Notebook: antibody Fv candidates against a bacterial HYDIN/VesB/CFA65-like Ig-like domain

F101 was the residue that set this site apart: a phenylalanine in a target loop, next to a second one, F100, with the charged pair E102 and R129 close by. The target was the HYDIN/VesB/CFA65-like Ig-like domain-containing protein from Bacteriovoracaceae, possibly one domain of it. Beyond the two phenylalanines, the site ran past H47, Y49, R94, D96 and R98 to a patch of small and apolar residues around A69, I71, A78 and F109.

Target sequence: MKKLLLACSLLLSLPVFAKTNVQGNIELSSEKGVERHYYHFGVQRVHSYSSIAYRVTNTGTTPLNMIRATIGGTNYGASTNCRTLQPGERCSFRIDYRPFFEGYHTGRFTLSFDQDSHIVVDVSGQAVR

The binder was an antibody Fv, with its heavy chain marked H: and its light chain L:. Residues were numbered sequentially along each chain as shown, not by an antibody scheme.

Starting binder: VH: QVQLVQSGAEVKKPGASVKVSCKASGYTFTRHIMHWVRQAPGQGLEWIGKIIPYDDETHFNQKFEDRATLTVDRSTSTVYMELSSLRSEDTAVYYCAKASFLYLDYWGQGTTVTVSS VL: DIQMTQSPSSLSASVGDRVTITCRTSGNINKRLAWYQQKPGKAPKLLIYNASMLRDAVPSRFSGSGSGTDYTLTISSLQPEDFATYYCQHDTYTTMTFGGGTKVEIK

The two are predicted to dock like this:
Amino acid sequence: MKKLLLACSLLLSLPVFAKTNVQGNIELSSEKGVERHYYHFGVQRVHSYSSIAYRVTNTGTTPLNMIRATIGGTNYGASTNCRTLQPGERCSFRIDYRPFFEGYHTGRFTLSFDQDSHIVVDVSGQAVR
Amino acid sequence: QVQLVQSGAEVKKPGASVKVSCKASGYTFTRHIMHWVRQAPGQGLEWIGKIIPYDDETHFNQKFEDRATLTVDRSTSTVYMELSSLRSEDTAVYYCAKASFLYLDYWGQGTTVTVSS
Amino acid sequence: DIQMTQSPSSLSASVGDRVTITCRTSGNINKRLAWYQQKPGKAPKLLIYNASMLRDAVPSRFSGSGSGTDYTLTISSLQPEDFATYYCQHDTYTTMTFGGGTKVEIK
């Protein structure tokens, strides 16, 4: 059972959530500019693997065509099945964190569609040995 | 702009060693893993190993583990690959390649190493 | 270690054809796969990373797909400049592996 972090006090002793995929929904249309999101992967061991995923829904009335997707930050990867989104269609993307060395690490995922519609996810993580 | 510039071609006899350099520019050298990959004439790509310039951690293809050495000079942003006890089978083009995440997004121009008697 | 079986080893096709190259892995790699193009005498170039992410400046006729142990590179309409050898690649963090390559020849 997952409430938005409302049950956080019951789950505070479970660091496993730092490595569990957290799924959110992003609604996109030609009338929106930039959808900006943030995610902190928490404290992770060097060489560990953590992922998050987002669902994207075209809530507008025109097709959205993906122009490009990029991932920045050496410790971060991403994958997506987003291409053309007809009205009401969904796609998804995933951001992976695998720290190769200790320290504080930032990254940015950008997913751009035509009609000046964009999604930006800024991510961070702290790696320890 | 990212650039990897390798040292020039080498001709060696069997039993010798070769040391190839790879000078990096256009990115933060210590924040990206450097890999070495070789390609024998008419053959596919063969991974040799990698070095993490941040802390000198290395990993090698088991085939090369006892003959290959990777080092860095952080002051010049240069990686060195040394392969010892050369055999004719080591004749190949040797590439350095910069990683982003798990993938090799920029490659050096290649260094031809010829091992012949 | 993950074994990478790439097929076919070579193929010939005409300009405009749809070309599909496959890479099969010995274990689930969860889309951590890249595709490279190499032309004679040149270093390889990264085309696709994380199975489906197209690198900047790579033509949109190239696409990648797959999950688990089965991955494909597709060229939707082959062009004369697509003559090259293509490689898949995976990295387990301690070991990087390339597929055997697929040579694409234009008829």

In the starting model, H:F101 in CDR-H3 lay against target N75, Y76, G77, R98 and F100, and its backbone hydrogen-bonded to the backbone of T74. H:D55 formed a salt bridge with R129, while L:N50 and L:M53 covered A78 and S79. Every structure and every effect below was computed, the effects by comparing how a structure prediction model scored the interfaces; nothing was measured at the bench.

Candidate 1. Variant H:D55Y with L:K31N: predicted target affinity versus the template was higher. H:55 sits in CDR-H2, where the aspartate had formed a salt bridge with target R129. The tyrosine packed on F101 and R129 instead, and its side chain hydrogen-bonded to the backbone of E102. L:31, in CDR-L1, stayed at the edge of S79 and R94 with either residue. An aromatic side chain plausibly suits a surface that presents F101, but the two mutations came together, so neither could be credited alone. Both entered the template.

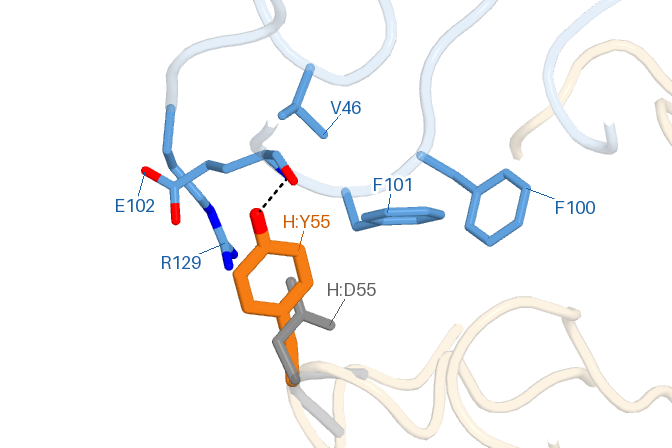
Close-up of H:D55Y with the old binder laid onto the new pose, the old side chain in gray, the new one in orange and target residues V46, F100, F101, E102 and R129 in blue. Here and below, any dashes link polar atoms that lie close in one sampled model; the text goes by what most predictions agree on, which may be fewer bonds.

Candidate 2. It was L:R32H whose consequences were modelled next: predicted binding improved by a large margin. In the template, L:R32 in CDR-L1 packed on target Y49, hydrogen-bonded to it and formed a salt bridge with D96, but it also placed its positive charge close to that of R94. The histidine kept the packing on Y49 and a hydrogen bond to D96. The likely gain was relief from the like charge, since histidine is mostly neutral near physiological pH. The mutation was made alone, and it joined the template.

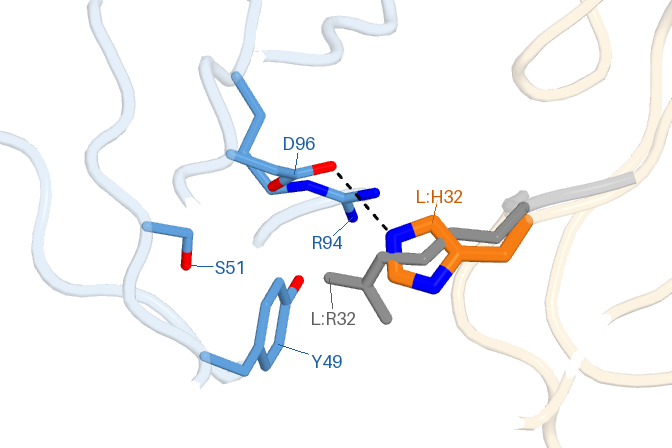
Close-up of L:R32H with target residues Y49, S51, R94 and D96.

Candidate 3. Model output for H:I52R with L:S52D: severely impaired binding to the target. H:I52, in CDR-H2, had lain near H47 and F100 without much contact. L:S52, in CDR-L2, had used its side chain to hydrogen-bond to the backbone of T80. The model settled on no reliable placement for the variant, so its new contacts could not be read. Charged side chains may have been poorly accommodated at one or both positions, but the pair was never separated. The template was unchanged.

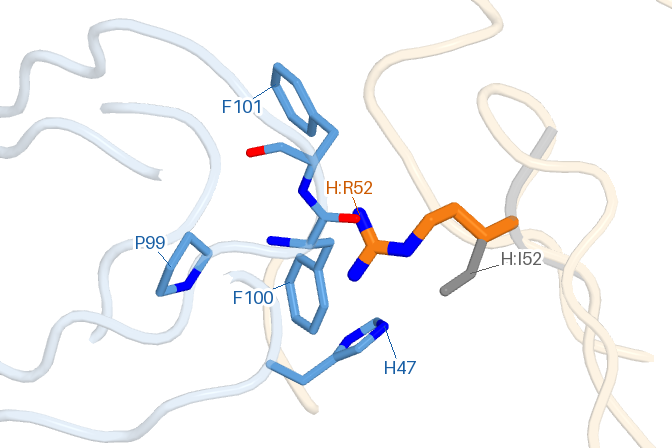
Close-up of H:I52R, with the variant laid onto the earlier design's pose, and target residues H47, P99, F100 and F101.

Candidate 4. Variant L:N50W with L:Y93W: predicted target affinity versus the template was far lower. L:N50, in CDR-L2, had packed on A78 and S79 and hydrogen-bonded through its side chain to the backbone of A78. L:Y93, in CDR-L3, had packed on H47, R98 and F100, with a hydrogen bond to H47. Once again no trustworthy pose emerged. Two bulky tryptophans may simply have been too large for the space, though which one did the harm stayed unknown. Neither was kept.

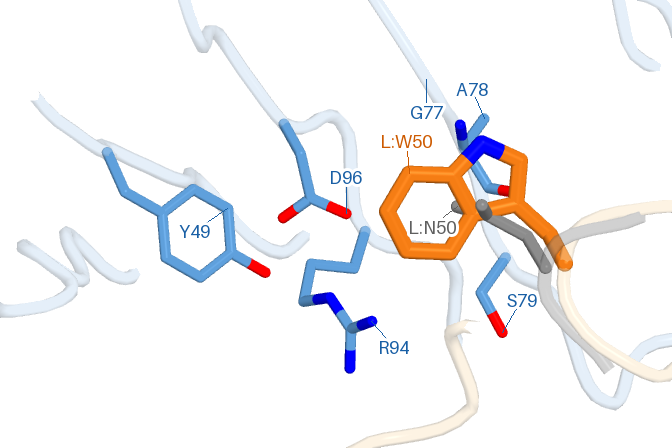
Close-up of L:N50W with target residues Y49, G77, A78, S79, R94 and D96.

Candidate 5. It was L:T92R whose consequences were modelled here: predicted binding worsened. L:T92, in CDR-L3, had only skirted target R98. The arginine found no lasting partner on the target, and elsewhere H:Y55 lost a hydrogen bond to E102. Bringing a second positive charge toward R98 was a plausible cause. The threonine stayed in the template.

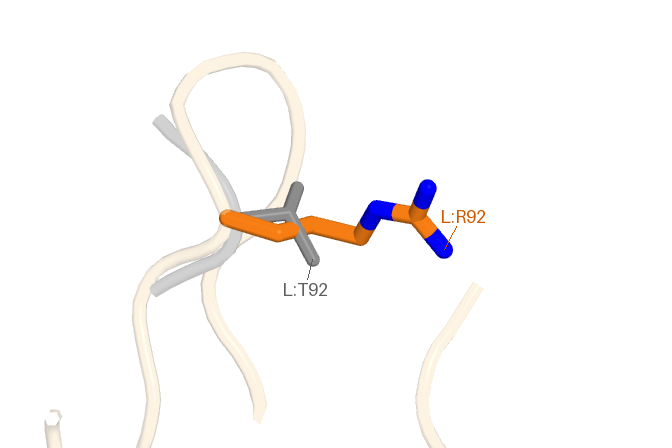
Close-up of L:T92R with the old binder laid onto the new pose; no target residue lies close enough to be drawn.

Candidate 6. Model output for H:R31K with L:Y93E: essentially unaltered binding to the target. In CDR-H1, the lysine packed on F101 as the arginine had. In CDR-L3, the glutamate gave up the tyrosine's contacts with H47, kept those with R98 and F100, and added a salt bridge with R98. That opposite-charge pairing may have made up for the lost tyrosine contacts. With no predicted gain, the template kept H:R31 and L:Y93.

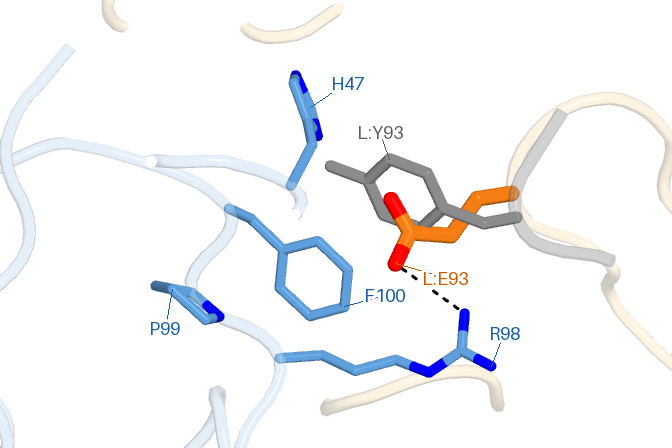
Close-up of L:Y93E with target residues H47, R98, P99 and F100.

Candidate 7. Variant H:R31E: predicted target affinity versus the template was similar. This mutation reversed the charge at H:31, yet the glutamate still packed on target F101. The position seemed to depend little on the sign of its charge, perhaps because its neighbor there is an uncharged phenylalanine. The arginine was retained.

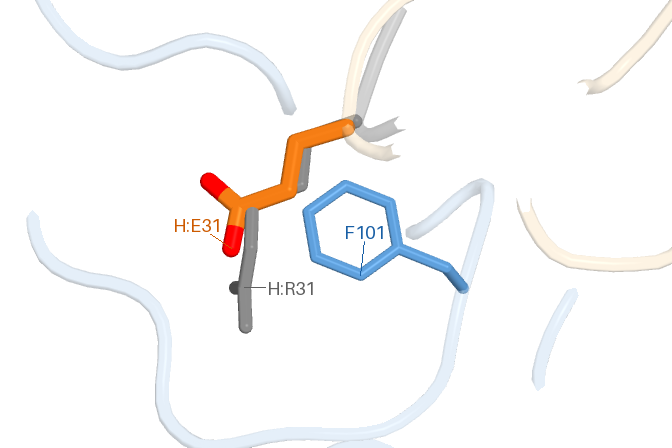
Close-up of H:R31E with target residue F101.

Candidate 8. It was H:Y55D whose consequences were modelled on its own: predicted binding worsened. The aspartate regained the salt bridge with target R129 but lost the tyrosine's packing on F101 and its hydrogen bonds to E102. H:F101 picked up packing on F100, which did not make up the difference. A small, negatively charged side chain offers little to an aromatic ring and is a poor neighbor for E102. Because only H:55 changed, the result supported tyrosine as a real contributor to the gain of candidate 1. The tyrosine stayed.

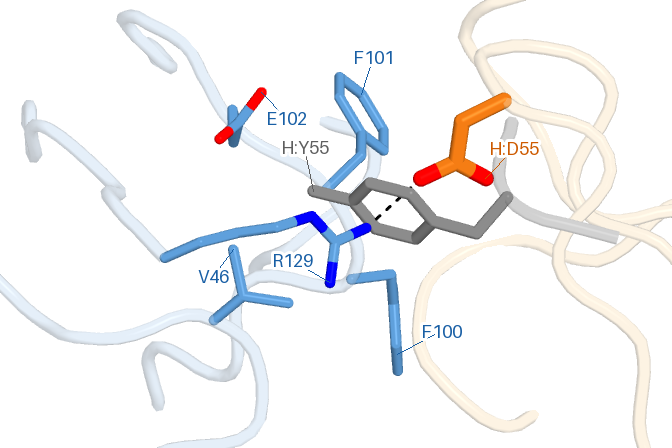
Close-up of H:Y55D with target residues V46, F100, F101, E102 and R129.

Candidate 9. Model output for H:E57Y with L:N30Q: impaired binding to the target. H:E57, in CDR-H2, had hydrogen-bonded to target H47, and the tyrosine there held no stable contact. In CDR-L1, the glutamine kept a hydrogen bond to Y49 and the backbone hydrogen bond to R94, but lost the asparagine's side-chain bond to R94. New hydrogen bonds and a salt bridge elsewhere in the light chain did not offset this. Loss of polar partners is a reasonable explanation, shared between two mutations that were not tested apart. Neither was carried forward.

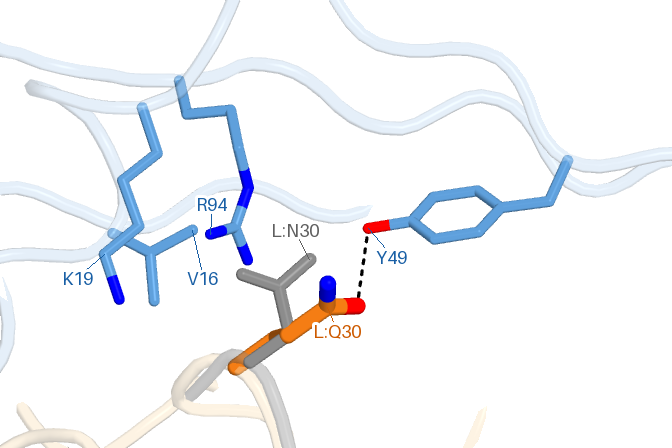
Close-up of L:N30Q with target residues V16, K19, Y49 and R94.

Candidate 10. Variant H:F101D with L:N30K: predicted target affinity versus the template was far lower. H:F101, in CDR-H3, had packed on N75, Y76, G77, D96 and R98, and L:N30 had hydrogen-bonded to Y49 and R94. The model gave no dependable pose for the variant. Replacing a large aromatic ring with a small charged group probably removed much of the central packing, but the lysine, placed near R94, may have contributed too. The template stood.

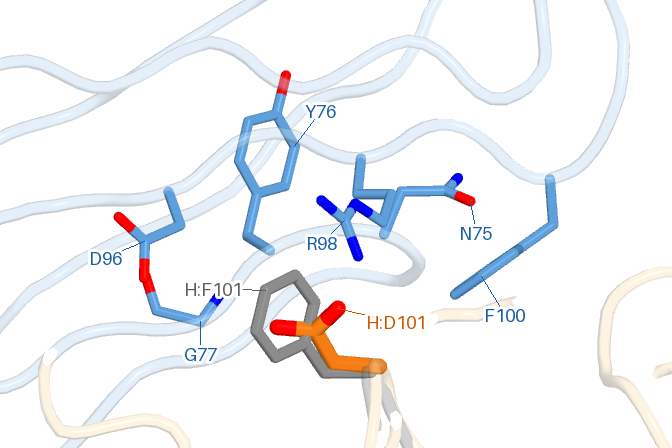
Close-up of H:F101D, with the variant laid onto the earlier design's pose, and target residues N75, Y76, G77, D96, R98 and F100.

Candidate 11. It was L:L54R whose consequences were modelled: predicted binding held about level. L:L54, in CDR-L2, had only grazed target A69, and the arginine did little more, reaching the edge of I67 and A69. A hydrogen bond between H:H32 and T74 disappeared without a clear effect. A side chain with so little contact probably had little to lose. The leucine remained.

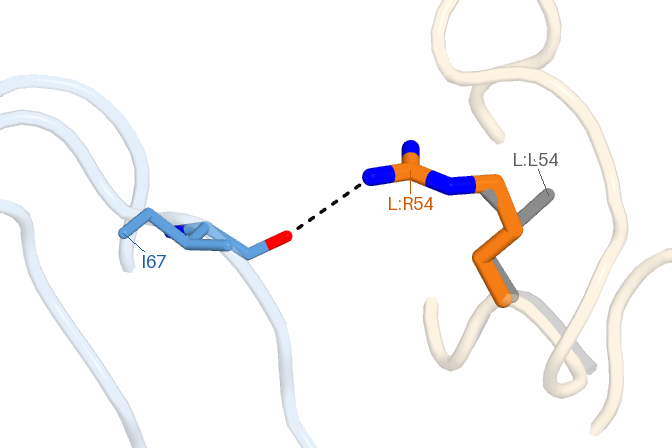
Close-up of L:L54R with target residue I67.

Candidate 12. Model output for H:R31I with L:Y93K: severely impaired binding to the target. The binder took up a different pose, with H:I31 against target I71 and L:K93 only near R83. The lysine may have been unwelcome beside R98, where glutamate had been tolerated in candidate 6, but the shifted pose and the paired mutations keep this tentative. Neither was adopted.

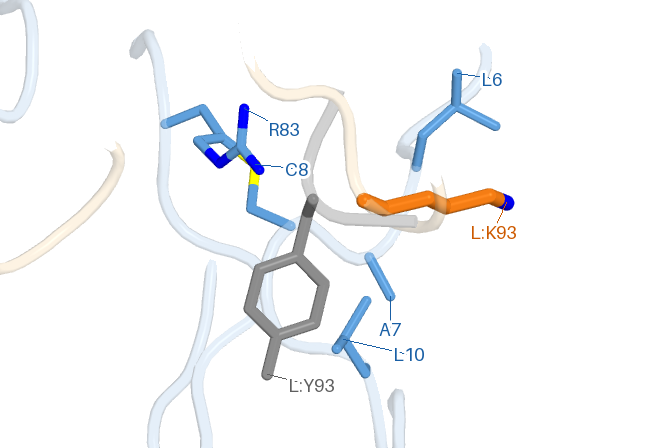
Close-up of L:Y93K, with the old binder laid onto the new pose, and target residues L6, A7, C8, L10 and R83.

Candidate 13. Variant H:Y55W: predicted target affinity versus the template was lower. The tryptophan packed on V46, F101, E102 and R129, a wider spread than the tyrosine's, but the hydrogen bonds to E102 were gone. L:M53 also lost its packing on S79. Aromatic bulk alone apparently did not replace the tyrosine's polar contact. H:Y55 was kept.

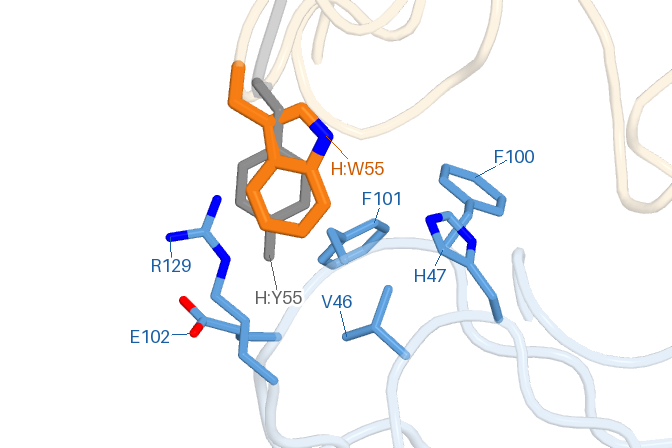
Close-up of H:Y55W with target residues V46, H47, F100, F101, E102 and R129.

Candidate 14. It was L:M53F whose consequences were modelled: predicted binding improved. L:M53, in CDR-L2, had packed on A69, T70, I71, A78, S79 and F109. The phenylalanine held all of these and added T80. The backbone of L:L54 gained a hydrogen bond to R68, while L:N50 lost its packing on S79 and L:S52 its hydrogen bond to the backbone of T80. An aromatic ring probably suited this largely apolar patch well enough to outweigh those losses. The mutation entered the template.

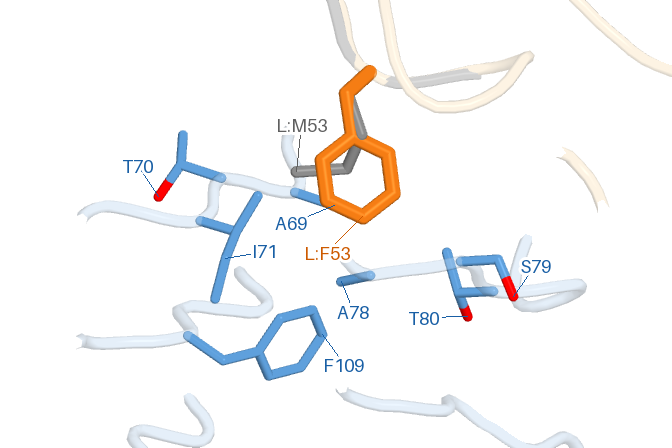
Close-up of L:M53F, with the old binder laid onto the new pose, and target residues A69, T70, I71, A78, S79, T80 and F109.

The overall best was therefore the template carrying H:D55Y, L:K31N, L:R32H and L:M53F, predicted to bind far better than the starting binder.

Best binder: VH: QVQLVQSGAEVKKPGASVKVSCKASGYTFTRHIMHWVRQAPGQGLEWIGKIIPYYDETHFNQKFEDRATLTVDRSTSTVYMELSSLRSEDTAVYYCAKASFLYLDYWGQGTTVTVSS VL: DIQMTQSPSSLSASVGDRVTITCRTSGNINNHLAWYQQKPGKAPKLLIYNASFLRDAVPSRFSGSGSGTDYTLTISSLQPEDFATYYCQHDTYTTMTFGGGTKVEIK

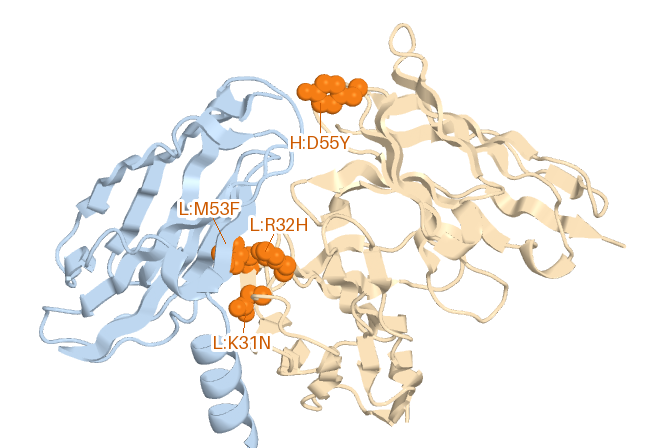
The whole complex of the best design, target in pale blue and binder in pale orange, with the side chains that differ from the start shown as orange spheres.

What this target wants from a binder

The predictions favored tyrosine at H:55, where it could both pack on target F101 and hydrogen-bond to E102; aspartate and tryptophan each fell short when tested alone. At L:32 they favored histidine, which kept Y49 and D96 as partners without arginine's full charge beside R94. At L:53 they favored a large apolar side chain, phenylalanine over methionine, against A69, I71, A78 and F109.

Other positions were better left alone, with more doubt because their mutations were paired. H:F101 appeared to anchor the center and should probably stay aromatic. H:E57 and L:N30 seemed worth keeping for their polar contacts with H47, Y49 and R94, and L:N50 for its hydrogen bond to A78. At L:93, tyrosine served well and glutamate was tolerated, whereas tryptophan and lysine appeared only in poorly predicted pairs. H:31 accepted arginine or glutamate, and lysine in a pair, while L:54 accepted leucine or arginine; neither offered a predicted gain.

The main things to avoid were extra positive charge near R94 and R98, as the changes at L:32 and L:92 suggested, and, more tentatively, charge at H:52 or L:52 and tryptophan at L:50. All of this describes what the model favored; whether any of these designs truly binds remains unknown.